# Side-chain replacements in a minibinder against an Orchidvirus DUF1508 protein

The target was a DUF1508 domain-containing protein from Orchidvirus, or possibly one domain of it. Its site combined hydrophobic strand residues, neighbouring loops and an arginine-bearing helix.

Target sequence: MVTVAVNDYVIVYKSELNNEWRWVRKAGNHLILSTSSEGYAKASHARRMAGRCNPGSPVMVDEKHFSRKT

Starting binder, a helical design of 88 residues: HHLDLARMTDADLERISTAGEINEFFNSLYDQLNDDEAAEVYRSAFRAYRRAQREHPGRSADEAARIAMRRSRRRIRRALRRIRRRAQ

This is the structural model for those sequences.
Amino acid sequence: MVTVAVNDYVIVYKSELNNEWRWVRKAGNHLILSTSSEGYAKASHARRMAGRCNPGSPVMVDEKHFSRKT
Amino acid sequence: HHLDLARMTDADLERISTAGEINEFFNSLYDQLNDDEAAEVYRSAFRAYRRAQREHPGRSADEAARIAMRRSRRRIRRALRRIRRRAQ
């Protein structure tokens, strides 16, 4: 595959509108390249699907969802 | 699919080098930690990854992820110790 983008990365986040987890792939300049077509009930499912759909890109969880003080 | 984190050594950590391997490692780690523990490791790794990208914009995703793991090793090792204790 010659189209693997060197600086692409994937962010997993929880949509506040429907409480579902989703992923978004971004370029190194942070432009959105693609997103999950559906949401997932669990963060772990979204992380795994993000990795399967974007195998050459690191998958990270948006720190807002894990960095809250509570 | 989970890695056997309770048996993972420092040498095993050094061998993790591609984005796919790193994703599998963190997926296994997050599945075995509570939310507060996972947040600590994730904040360190995510911030280190973004810094590595900013430092050298031409840096590959694999290299930036390896740097993030190296810079987060103290917190990763703490998390692994917790997992090992729970596995005994």
């Amino acid at each position: 595959m010659v189209t693997v983008a060197v600086n692409d990365y994937v962010i997993v986040y929880k949509s506040e509108l429907n409480n579902e987890w989703r992923w978004v792939r971004k370029a190194g300049n942070h432009l959105i390249l693609s997103t999950s077509s559906e949401g997932y009930a669990k963060a772990s499912h979204a992380r795994r699907m993000a990795g399967r759909c974007n195998p050459g890109s690191p998958v990270m969880v948006d720190e807002k969802h894990f960095s809250r003080k509570t | 699919h989970h890695l056997d984190l309770a048996r993972m050594t420092d040498a095993d950590l050094e061998r993790i080098s591609t984005a796919g391997e790193i994703n599998e490692f963190f997926n296994s780690l997050y599945d075995q930690l509570n939310d507060d523990e996972a947040a600590e490791v994730y904040r360190s790794a995510f911030r280190a990854y973004r810094r590595a990208q900013r430092e050298h914009p031409g840096r590959s995703a694999d290299e930036a992820a390896r740097i993030a793991m190296r810079r987060s090793r103290r917190r990763i090792r703490r998390a692994l110790r917790r997992i090992r204790r729970r596995a005994q």

The binder's second helix met target Gly56 to Val59, Arg47 and Arg48. Its third helix covered target Tyr9, Ile11, Met60 and Val61, and its fourth rested against target Pro58. All structures and outcomes here came from computation, and no affinity was measured. Below, residues belong to the binder unless marked as the target's.

## Trial 1: Asp31→Glu

Against the starting design, Asp31→Glu was predicted to make a poorer binder. Asp31 had formed salt bridges with target Arg47 and Arg48, whereas the variant could not be placed reliably. Glutamate keeps the charge, so its extra length was probably the difficulty.

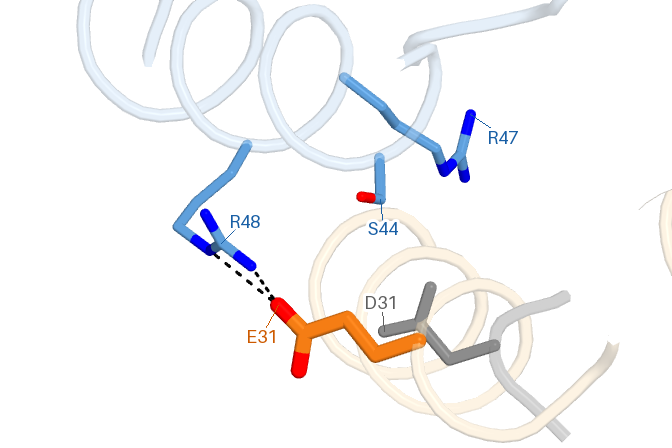
Asp31→Glu, with the old side chain gray, the new one orange and target Ser44, Arg47 and Arg48 blue. The close-ups each come from a single predicted structure, whose polar contacts are dashed; only those that persist from model to model count as bonds in the text.

## Trial 2: Ala19→Val

Ala19→Val was expected to leave the complex about as strong, and was not kept. Both side chains lay against target Gly56, Ser57 and Pro58. The loop apparently tolerated a somewhat larger nonpolar group, although Tyr49 and Ala61 lost contacts.

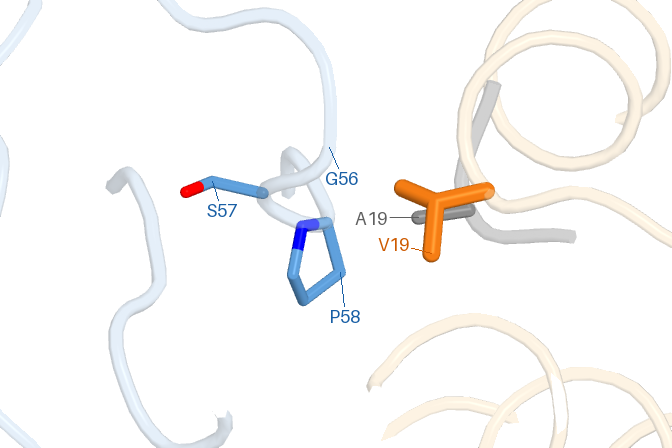
Ala19→Val beside target Gly56, Ser57 and Pro58.

## Trial 3: Ala61→Phe

For this binder, Ala61→Phe greatly hindered predicted binding. Ala61 had touched target Pro58 and shared a backbone hydrogen bond with target Val6. No dependable arrangement emerged with phenylalanine, suggesting that this close approach left little room for a ring.

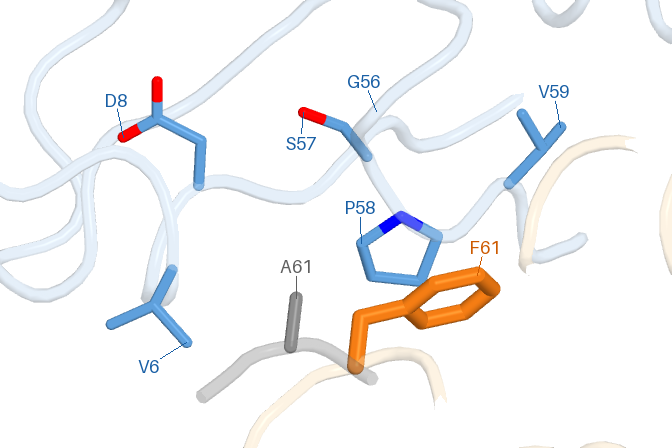
Ala61→Phe near target Val6, Asp8 and Pro58.

## Trial 4: Ala19→Leu/Tyr49→Glu

Against the running best, Ala19→Leu/Tyr49→Glu was predicted to give a far poorer binder. Ala19 had met the target's Gly56 loop and Tyr49 had covered target Tyr9, Pro58 and Met60, but the variant's placement was uncertain. Crowding the loop or putting charge on a hydrophobic patch could each explain this.

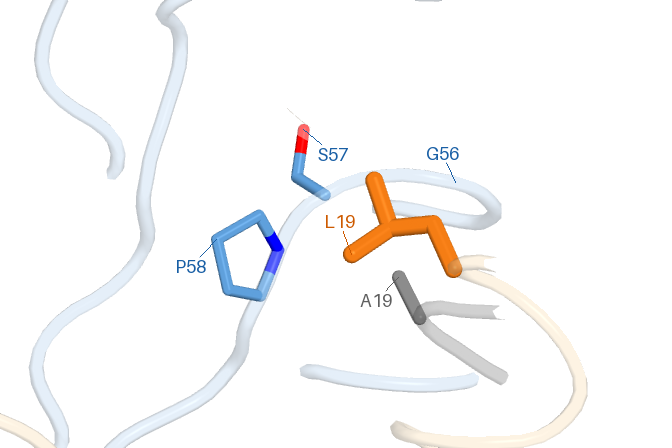
Ala19→Leu beside target Gly56, Ser57 and Pro58.

## Trial 5: Asp35→His/Arg50→Lys

Asp35→His/Arg50→Lys was expected to weaken the complex greatly. Asp35 had only grazed target Phe66, and Arg50 had no consistent partner. These sparse contacts did not explain why the variant lacked a reliable binding geometry.

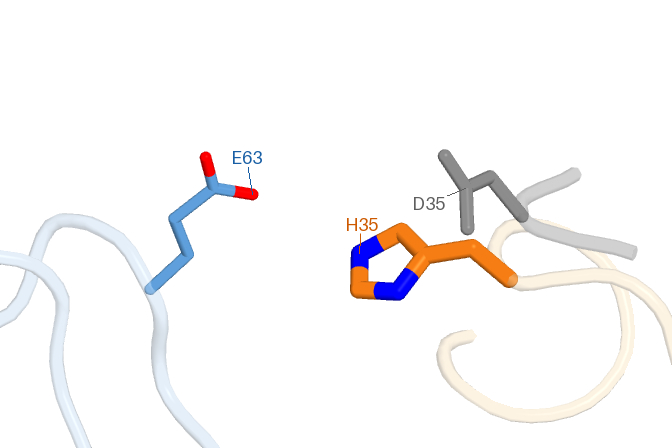
Asp35→His with target Glu63.

## Trial 6: Arg50→Met

Arg50→Met helped predicted binding and entered the running best. Neither side chain touched the target consistently, while Phe46 lost contact with target Met60 and Ala61 its hydrogen bond to target Val6. The contacts left the gain unexplained.

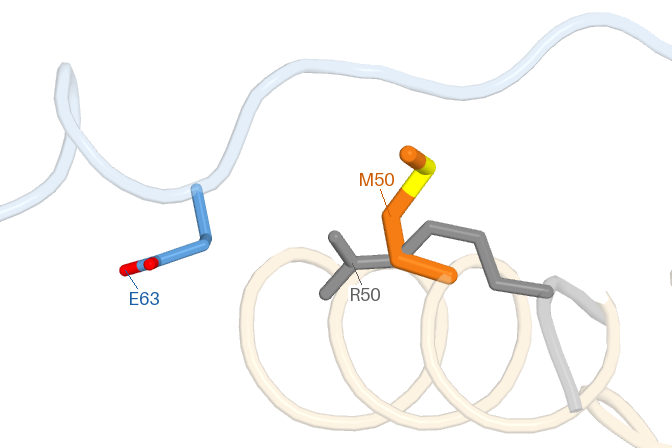
Arg50→Met with target Glu63.

## Trial 7: Phe26→Arg

Phe26→Arg was predicted to leave the binder far poorer than the running best. Phe26 had only brushed target Arg47, yet the variant had no trustworthy placement. The new charge may have repelled that arginine or disturbed the binder's own packing.

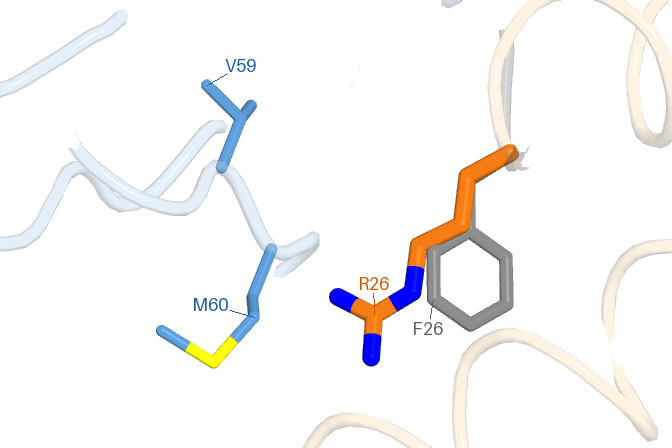
Phe26→Arg near target Val59 and Met60.

## Trial 8: Ala19→Ser

Ala19→Ser was expected to weaken the complex sharply. Alanine's fit against target Gly56, Ser57 and Pro58 gave way to an uncertain arrangement. Since the larger valine had been tolerated, polarity was a likelier cause than size: burying a hydroxyl costs it hydrogen bonds to water.

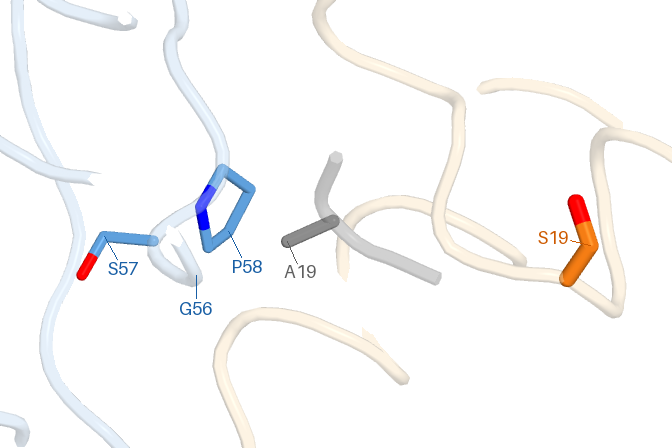
Ala19→Ser, overlaid on the earlier design's pose, with target Gly56, Ser57 and Pro58.

## Trial 9: Tyr30→Trp/Tyr49→Val

For this binder, Tyr30→Trp/Tyr49→Val severely hindered modelled binding. Tyr30 had leaned on target Arg47, and Tyr49 on target Tyr9 and Met60; the new contacts could not be assigned with confidence. Added bulk at 30, reduced coverage at 49, or both may have been responsible.

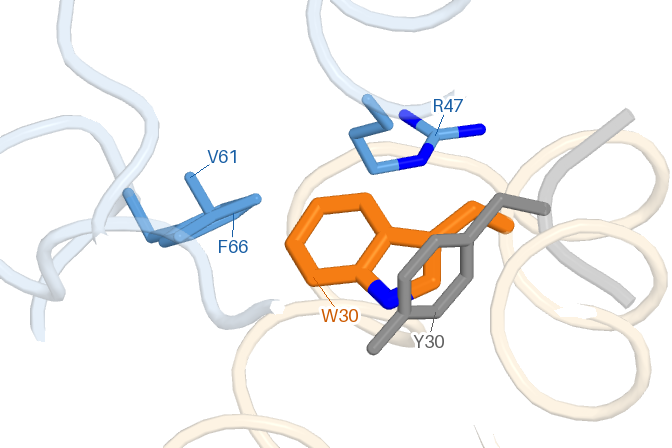
Tyr30→Trp near target Arg47, Val61 and Phe66.

## Trial 10: Tyr49→Phe/Asp62→Val

Tyr49→Phe/Asp62→Val was predicted to make a far better binder, and both joined Met50 in the running best. Phe49 kept tyrosine's contacts with target Tyr9 and Met60 and also reached target Pro58. Val62, like the aspartate, only skimmed target Val6, Gly56 and Pro58. Elsewhere, Asn27, Gln53 and Ser60 gained contacts with target Arg48, Tyr9 and Val6, respectively.

Shedding a hydroxyl and a charge plausibly suited this largely nonpolar surface, but neither replacement was tested alone.

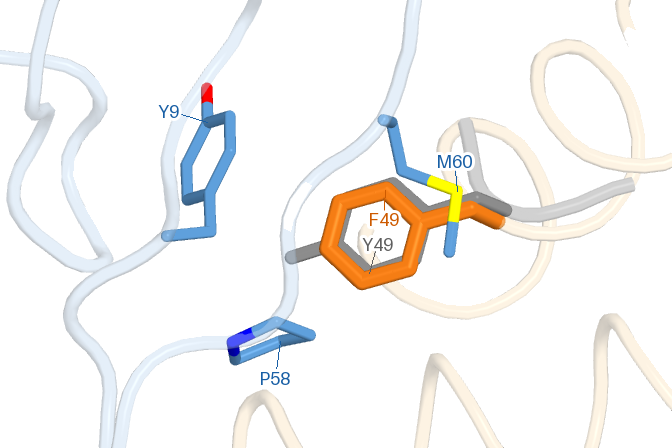
Tyr49→Phe with target Tyr9, Pro58 and Met60.

## Trial 11: Arg43→Gln

Arg43→Gln was expected to strengthen the complex and was carried forward. Arginine had rested against target Glu63, whereas glutamine had no lasting partner. Tyr42 now hydrogen-bonded to that glutamate, leaving target Arg47 and Phe66, so the benefit may have been indirect.

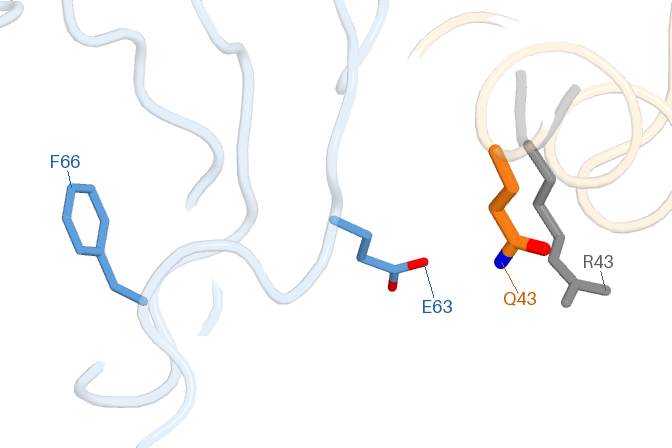
Arg43→Gln near target Glu63 and Phe66.

## Trial 12: Tyr30→Val

Tyr30→Val hindered predicted binding. Valine still touched target Arg47, but Tyr42 switched its hydrogen bond from target Glu63 back to that arginine. The larger ring at 30 may have helped organize its surroundings.

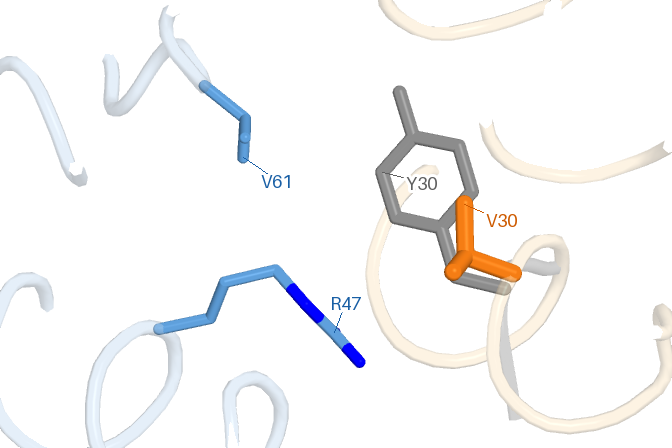
Tyr30→Val with target Arg47 and Val61.

## Trial 13: Ala19→Ser/Tyr42→Phe

Against the running best, Ala19→Ser/Tyr42→Phe was predicted to yield a much poorer binder. Ser19 kept alanine's contacts and added a hydrogen bond to the backbone of target Gly56. Phe42 met target Phe66, giving up tyrosine's contact with target Val61 and bond to target Glu63. Either replacement could have contributed.

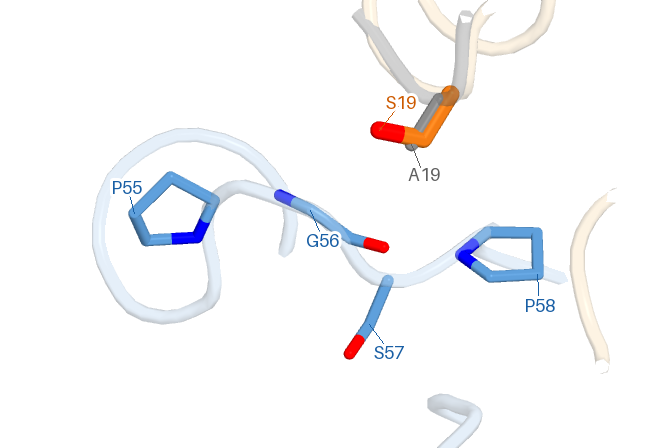
Ala19→Ser beside target Pro55, Gly56, Ser57 and Pro58.

## Trial 14: Tyr42→Leu

Tyr42→Leu was expected to weaken the complex greatly. Leucine lay against target Phe66 instead of engaging target Val61 and Glu63. Hydrophobicity alone apparently did not satisfy this position.

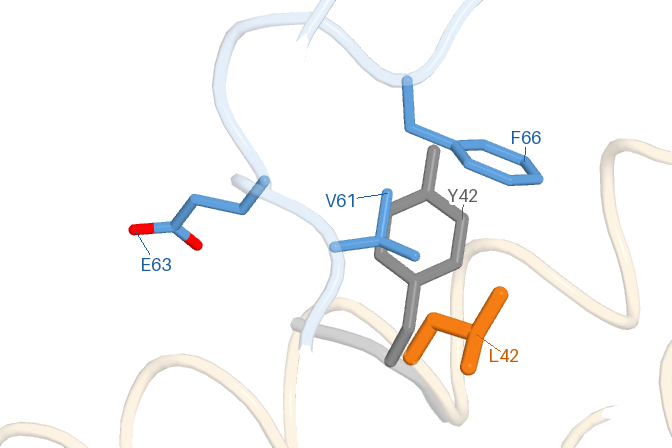
Tyr42→Leu with target Val61, Glu63 and Phe66.

## Trial 15: Asn23→Ser/Met50→Tyr

For this binder, Asn23→Ser/Met50→Tyr strongly hindered computed binding. Asn23 had hydrogen-bonded to the backbone of target Ser57 and Val59, but the shorter serine reached only the latter. Met50 had grazed target Tyr9 and His30, while tyrosine found no regular partner. Losing the bridging amide was a plausible cause, though it was not isolated.

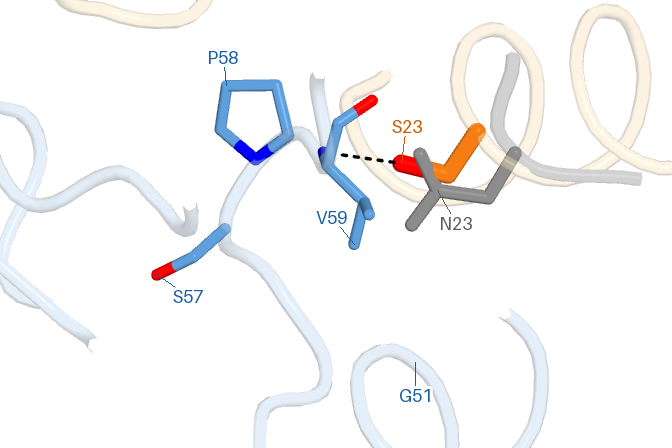
Asn23→Ser near target Gly51, Ser57, Pro58 and Val59.

## Trial 16: Tyr42→Phe

Tyr42→Phe alone was predicted to leave the binder far poorer than the running best. Removing just the hydroxyl eliminated the bond to target Glu63, and the ring traded target Val61 for target Phe66. A polar tip may have helped keep the side chain in place.

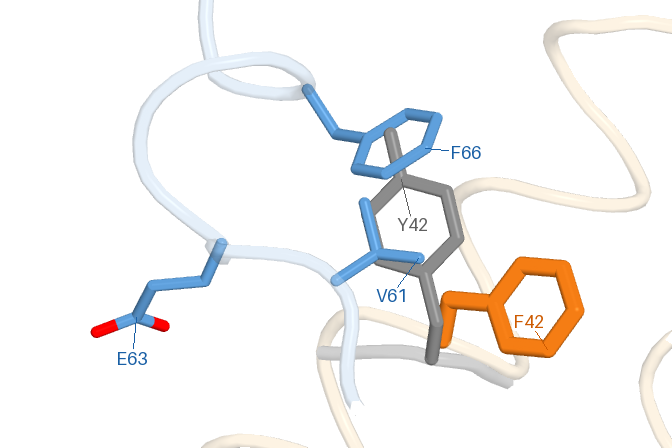
Tyr42→Phe with target Val61, Glu63 and Phe66.

## Trial 17: Tyr30→Ser/Ala61→Tyr

Tyr30→Ser/Ala61→Tyr was expected to make the complex much weaker. Ser30 lost tyrosine's packing against target Arg47, and Asp31 lost its salt bridge to the same residue. Tyr61 spread across target Asn7, Asp8, Tyr9, Gly28 and Pro58 but lacked alanine's backbone bond to target Val6. Its broader footprint apparently did not offset the combined losses.

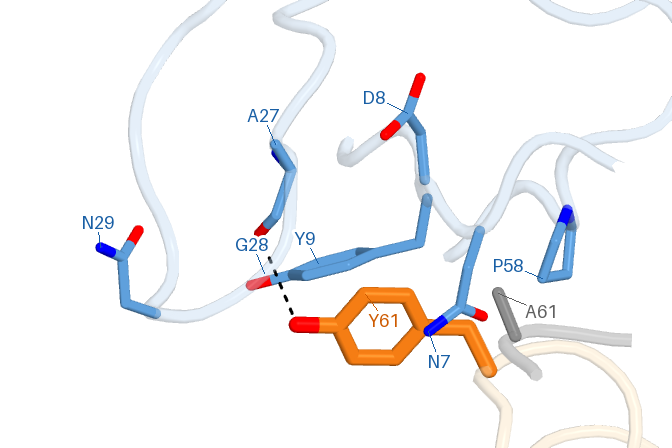
Ala61→Tyr among target Asn7, Asp8, Tyr9, Ala27, Gly28 and Pro58.

## Trial 18: Tyr42→Gln

Tyr42→Gln was roughly neutral for predicted binding and was not kept. Glutamine stayed against target Val61 without bonding to target Glu63, so that bond seemed dispensable. What tyrosine and glutamine shared, and leucine and phenylalanine lacked, was a polar end and contact with target Val61.

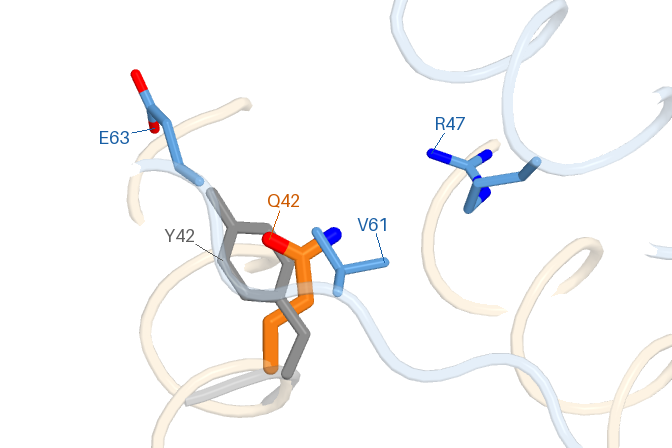
Tyr42→Gln with target Arg47, Val61 and Glu63.

## The final design and what the target wants

The best design carried Arg43→Gln/Tyr49→Phe/Arg50→Met/Asp62→Val. It was predicted to bind far better than the start, with a confidently modelled interface.

Final sequence: HHLDLARMTDADLERISTAGEINEFFNSLYDQLNDDEAAEVYQSAFRAFMRAQREHPGRSAVEAARIAMRRSRRRIRRALRRIRRRAQ

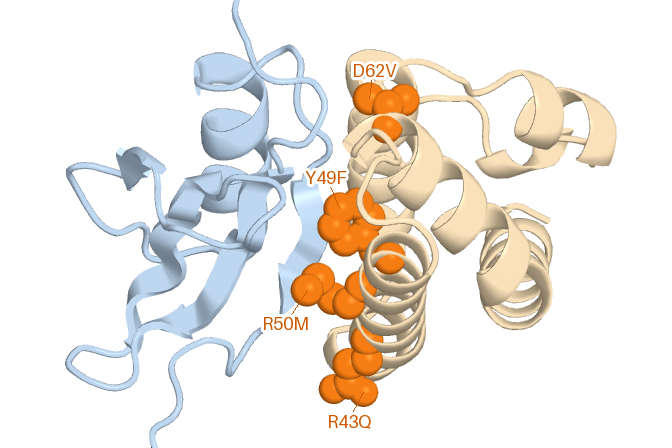
The final complex, with the target pale blue, the binder pale orange and side chains that differ from the start as orange spheres.

Along the second helix, the predictions favored a small nonpolar residue at 19, asparagine at 23 to meet the target's backbone, and tyrosine at 30 with aspartate at 31 against target Arg47. Along the third, they favored tyrosine or glutamine at 42 beside target Val61, while phenylalanines at 46 (never varied) and 49 covered the hydrophobic patch around target Met60. Alanine suited the close approach of position 61 to target Val6. At the margins, they preferred uncharged Gln43, Met50 and Val62, the last tested only alongside Phe49.

The predictions argued against serine at 19, arginine at 26, valine at 30, a longer acid at 31, leucine or phenylalanine at 42, and a bulky ring at 61.